User: The target is a YbjN domain-containing protein from the Erythrobacter/Porphyrobacter group. Where does this 75-residue minibinder sit on it?

Target: MKHLGVFGALAAPLALSLGGPAAAQDTAPLGTFSRADLLTALDAIEASHDELADSRSINVTFATGLYANALLLACTDDDLEAECLGTSLLATFNREGRTEAEVAEAINAYNYRENFGRAYIDPEGTISVRLYIIADGGISRENYRRQIELWESSLNDFFDYLYGEEESEEEATGDEA

Starting binder: MDLSGLSEEEKAYFARLAEVAKELGKPKLIRKMLYSGNSEEHIKRQIKKIKDEVGDNPTEQEIRDALKQYVEKFS

Structure prediction before any mutation:
Amino acid sequence: MKHLGVFGALAAPLALSLGGPAAAQDTAPLGTFSRADLLTALDAIEASHDELADSRSINVTFATGLYANALLLACTDDDLEAECLGTSLLATFNREGRTEAEVAEAINAYNYRENFGRAYIDPEGTISVRLYIIADGGISRENYRRQIELWESSLNDFFDYLYGEEESEEEATGDEA
Amino acid sequence: MDLSGLSEEEKAYFARLAEVAKELGKPKLIRKMLYSGNSEEHIKRQIKKIKDEVGDNPTEQEIRDALKQYVEKFS
């Protein structure tokens, strides 16, 4: 008499319960940003991230080598990063001998040529480029990632506006000059 | 490469990294890592971070291996 290999298809209902919130986050618009949402977006553009023990700021190093800080803002609880409505990205740059006129020219070039942030000198004289992304009204994870990616691309343009061209790109040297 | 404000040892270290990065087709990589910050404190933190990843006295191959992830994305 029989053996019964009863396969429980019962895991499907429990799996749906456990997977529901994660699946919804993967496809549903974001109404707030969590730290996990931000880190996932950074991972998707292959940016590395370091978290400091004493700071909510996230140190971001993009694949191009450029560095920025990310911070969730407009939270109902800052320490828990609960229900944050904003993501702030800030890149700062060393002056490295650039004159005030050269810095102002780079800032102006960025602000009129680029569409994804603003450049400025802060009250302490720090050369800064910032993006602020809101979740209000809903934002897809794809849109969130894409905004960060496009802003990072603009930072590379700002680098060139500020420091100028120094060496040829690979394409220029690939001709065996 | 000209990284003013660094010690002679730091300049030599980053000159070697920049030379390998240039051979890999990314001549701006090391400057981007160091100059995208506003203070000596940032530069010191980036130096430590890079040395933790690459090594204090790396071979040329160790430098290539460490920088390869940036080259493939940077193409």

Model: It lies across target strands that include Asp50, Tyr67 and Thr92, the adjoining loops, and a helix bearing Phe159, Asp160 and Tyr163. All structures and outcomes here are computed predictions, untested by experiment.

User: Binder Gly37, in the loop after helix 2, makes backbone hydrogen bonds with target Thr92 and Asn94. Does p.Gly37Ser favour or disfavour binding?

Model: It is predicted to favour binding, and this mutant becomes the parent, the design on which further substitutions are made. Ser37 keeps the Thr92 bond, gives up Asn94 and rests against target Tyr67. Among other changes, binder Val71 gains contact with target Ala63 and Thr64. The added packing may outweigh the lost bonds.

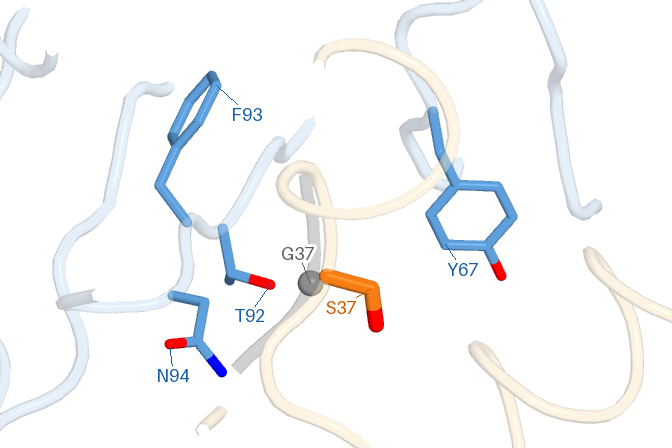
The p.Gly37Ser site with target Tyr67, Thr92 and Asn94, with the old residue in gray, the new in orange and target residues in blue. These views use one predicted model apiece and draw its polar contacts as dashes; the text counts only contacts that most of the models share.

User: Binder Met33, in helix 2, lies against target Gly65. Is binding lost with p.Met33Phe?

Model: Yes, predicted binding declines sharply. The mutant has no reliable placement on the target, so its contacts are unknown. A rigid ring may not fit where flexible methionine meets the target backbone.

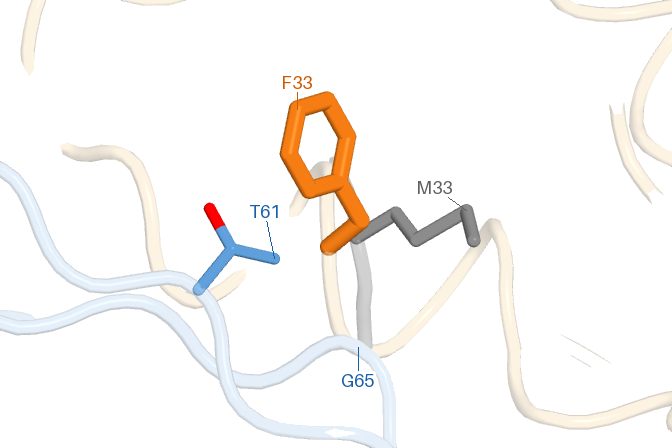
The p.Met33Phe site with target Thr61 and Gly65.

User: In helix 4, binder Lys73 touches target Thr64 and Asn156 and forms a salt bridge with Glu152. What is the expected outcome of p.Lys73Glu?

Model: Probably much diminished binding. Glu73 sits near target Glu46, and binder Val71 loses its hold on target Ala63 and Thr64. Trading a salt bridge for repulsion between like charges is the likely cause.

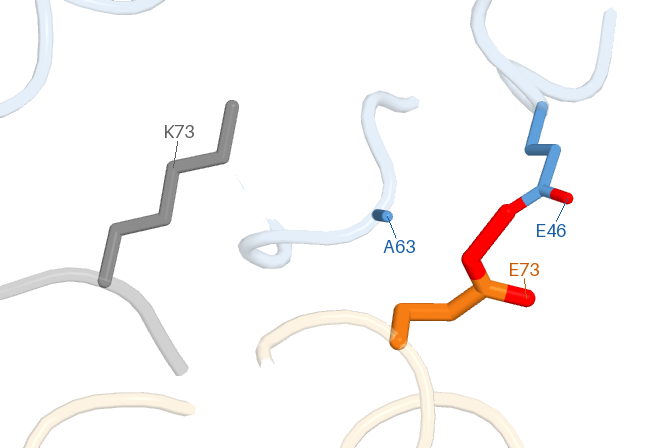
The p.Lys73Glu site with target Glu46 and Ala63, the old binder laid onto the new pose.

User: Binder Gln46, in helix 3, only grazes target Thr61, Gly65 and Tyr67. Is the p.Gln46Arg mutant a stronger binder than the parent?

Model: No, it is predicted to be about equivalent, so the parent stays. Arg46 leans on target Tyr67, while binder Lys49 loses a hydrogen bond to target Ser48. The gain and loss may cancel.

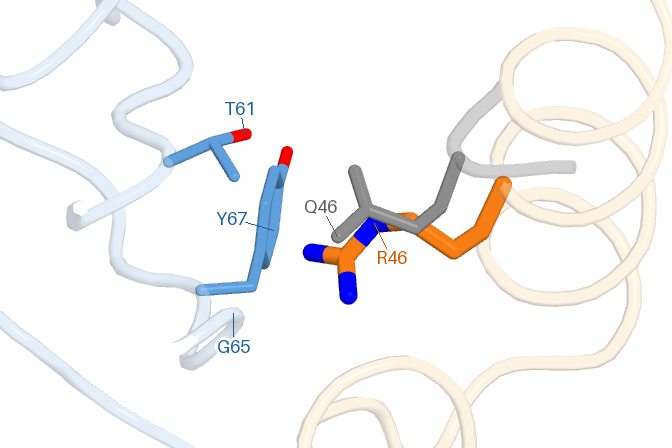
The p.Gln46Arg site with target Thr61, Gly65 and Tyr67.

User: Binder Tyr35, in helix 2, nestles against target Glu96, Phe159 and Tyr163, its backbone bonded to Asn94. Does p.Tyr35Lys favour or disfavour binding?

Model: It strongly disfavours binding in the prediction. Lys35 keeps those partners, but a flexible, charged chain probably suits the aromatic surface less well than a ring does. Binder Lys73 also loses its salt bridge with target Glu152.

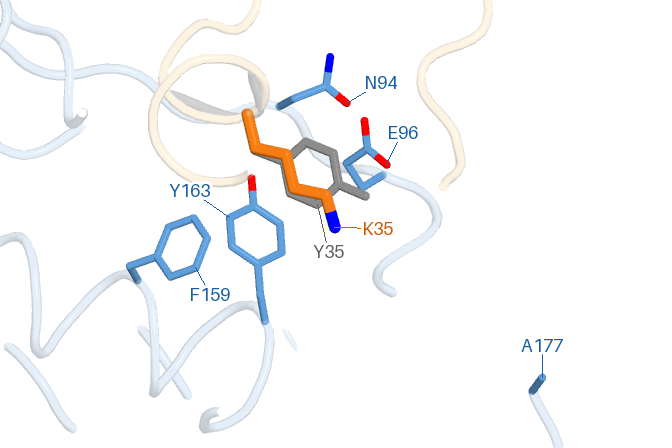
The p.Tyr35Lys site with target Asn94, Glu96, Phe159 and Tyr163.

User: Binder Lys51, in helix 3, has no lasting contact with the target. Is binding lost with p.Lys51Ala?

Model: No, predicted binding improves, and this mutant is the new parent. Ala51 makes no steady contact either, but the binder shifts. Its Lys32 gains a hydrogen bond to the backbone of target Thr64, and its Met33 backbone gains one to target Tyr67, while its Ser36 loses one there. Alanine favours helices, so the benefit may come indirectly through the binder's fold.

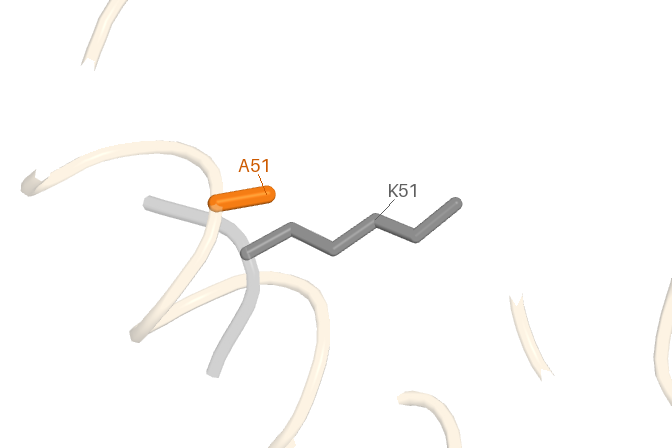
The p.Lys51Ala site, the old binder laid onto the new pose, with no target residue near enough to draw.

User: Binder Ser39, in helix 3, just brushes target Tyr67. What outcome is expected for p.Ser39Lys?

Model: Probably far weaker binding. No dependable bound arrangement emerges, and the faint original contact does not explain why. Serine often caps the start of a helix, a role lysine would fill poorly.

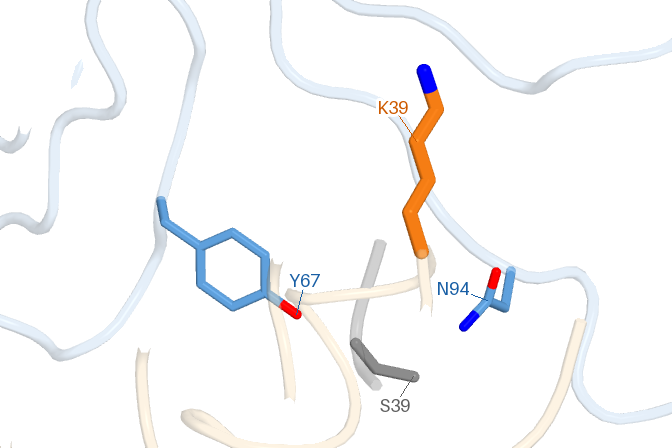
The p.Ser39Lys site with target Tyr67 and Asn94, the mutant laid onto the parent's pose.

User: Binder Met1, in the opening loop, makes only glancing contact with target Asn94 and Glu96. Is p.Met1Glu stronger than the parent?

Model: No, it is predicted to be much weaker, and its position on the target is uncertain. A negative charge near target Glu96 could be repelled, even at the interface's edge.

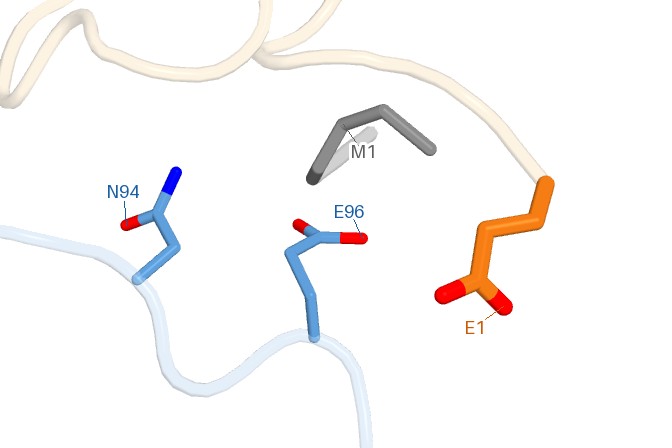
The p.Met1Glu site with target Asn94 and Glu96.

User: In helix 2, binder Lys28 lies on target Phe159 and forms a salt bridge with Asp160. Does p.Lys28Phe favour or disfavour binding?

Model: It heavily disfavours modelled binding, leaving no trustworthy complex to inspect. Phenylalanine could in principle pack against target Phe159, but it cannot pair with Asp160, which suggests that the charge matters.

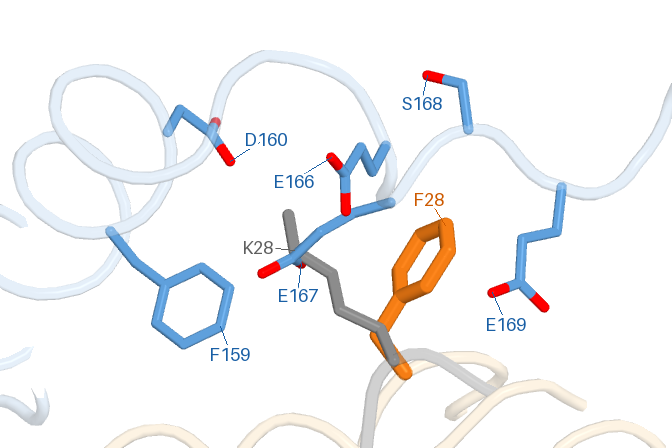
The p.Lys28Phe site with target Phe159, Asp160, Glu166 and Glu167.

User: Binder Phe74, in the closing loop, covers target Thr61, Ala63 and Gly65. Is binding lost with p.Phe74Ala?

Model: Yes, computed binding falls steeply. Ala74 has no stable contact, and the binder shifts, losing the bonds from its Lys32 and Met33 to target Thr64 and Tyr67. The large ring probably anchors this end against small target residues that a methyl group cannot reach.

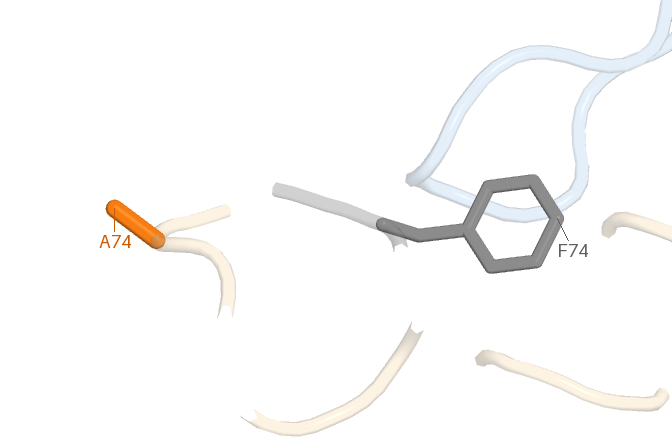
The p.Phe74Ala site, the old binder laid onto the new pose, with no target residue near enough to draw.

User: In this parent, binder Tyr35 still meets target Glu96, Phe159 and Tyr163, and its backbone bonds to Asn94 and Tyr163. What is expected of p.Tyr35Phe?

Model: Probably greatly diminished binding. Phe35 retains the packing and the backbone pairing with target Asn94, but its other backbone bonds go. The pose shifts, and binder Ser37 loses its bond to target Thr92. A ring alone seems insufficient. The hydroxyl may help seat this segment, though the contacts do not show how.

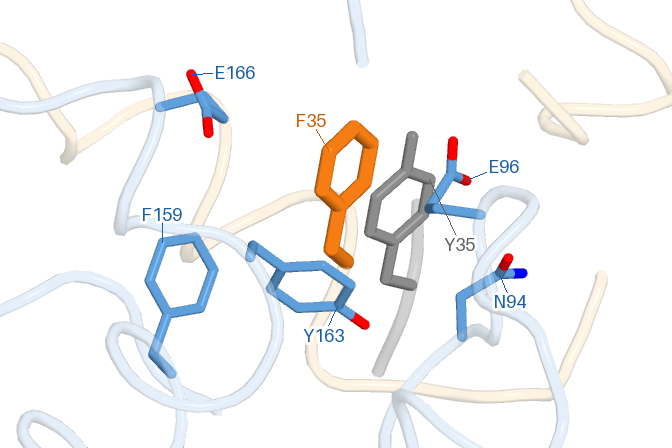
The p.Tyr35Phe site with target Asn94, Glu96, Phe159 and Tyr163.

User: Binder Arg31, in helix 2, rests on target Phe159. Does the p.Arg31His mutant bind more strongly than the parent?

Model: No, predicted binding is far weaker, with no well-defined pose. Histidine is shorter and mostly neutral, so it may sacrifice both reach and attraction to the target's nearby acidic tail.

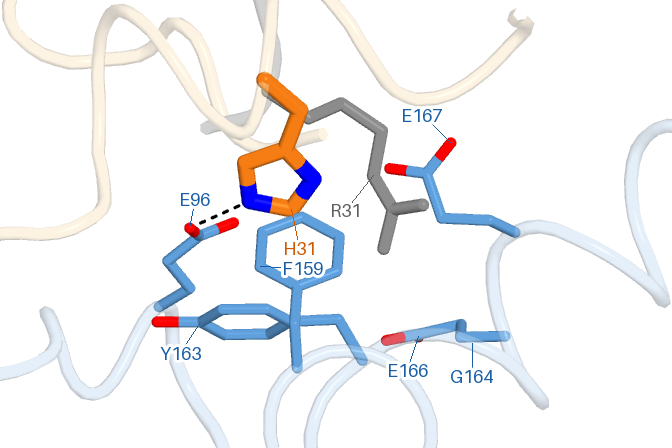
The p.Arg31His site with target Phe159, Tyr163, Gly164 and Glu166.

User: Consider binder Tyr35 again, beside target Asn94, Glu96, Phe159 and Tyr163. Does p.Tyr35Arg favour or disfavour binding?

Model: It is predicted to disfavour binding severely, and the mutant cannot be placed with confidence. Together with lysine and phenylalanine, this suggests the site needs both tyrosine's ring and its hydroxyl, and that positive charge near target Glu96 is no substitute.

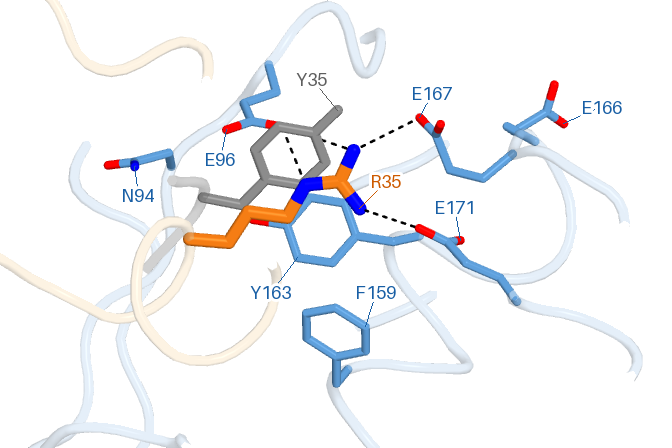
The p.Tyr35Arg site with target Asn94, Glu96, Phe159 and Tyr163.

User: Binder Arg16, in helix 1, makes no consistent target contact. Is binding lost with p.Arg16Leu?

Model: No, a gain is predicted, and this mutant becomes the parent. Leu16 also lacks a steady target partner, so contacts do not explain the result. Leucine might improve packing within the binder.

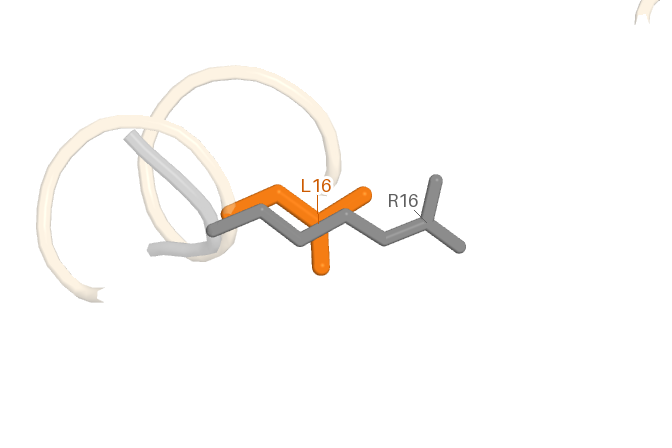
The p.Arg16Leu site, with no target residue near enough to draw.

User: Binder Arg45, in helix 3, lies against target Asp50 and Asn59. What is the expected outcome of p.Arg45Tyr?

Model: Probably much poorer binding. Tyr45 touches and hydrogen-bonds to target Asp50 but leaves Asn59, and binder Lys28, Lys32 and Met33 lose contacts too. A neutral hydrogen bond may not replace arginine's attraction to the aspartate.

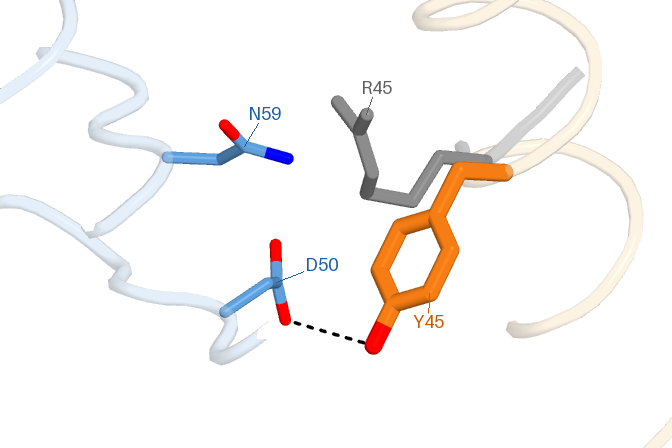
The p.Arg45Tyr site with target Asp50 and Asn59.

User: Which design is best overall?

Model: The one carrying p.Gly37Ser, p.Lys51Ala and p.Arg16Leu. It is predicted to bind far better than the starting design, and its interface is modelled with confidence.

Final binder: MDLSGLSEEEKAYFALLAEVAKELGKPKLIRKMLYSSNSEEHIKRQIKKIADEVGDNPTEQEIRDALKQYVEKFS

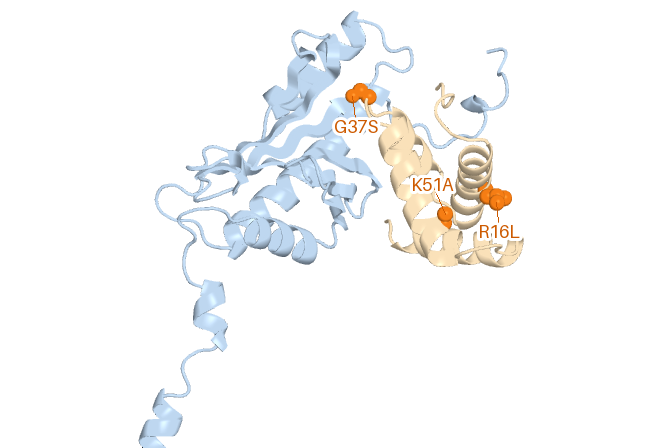
The whole final complex, with the target pale blue, the binder pale orange and the side chains that differ from the start as orange spheres.

User: What does this target want from a binder?

Model: The predictions favour long, positive side chains on binder helix 2. Lys28, Arg31 and Lys32 all lie against target Phe159, with Lys28 also pairing with Asp160. Beside them, binder position 35 prefers tyrosine against target Glu96, Phe159 and Tyr163.

In the following loop, small polar residues suit the target strands: binder Ser36, Ser37 and Asn38 all hydrogen-bond to target Thr92. Binder His42 covers target Thr61 and Tyr67, binder Arg45 and Lys49 bring positive charge to target Asp50, and binder Phe74 supplies a large ring near target Ala63. Away from the interface, the binder fares better with leucine at 16 and alanine at 51.

The predictions argue against glutamate at binder positions 1 and 73, near target acids, and against phenylalanine at 33 or lysine at 39. They also favour keeping Tyr35, the bulk at 74, and the positive side chains at 28, 31 and 45.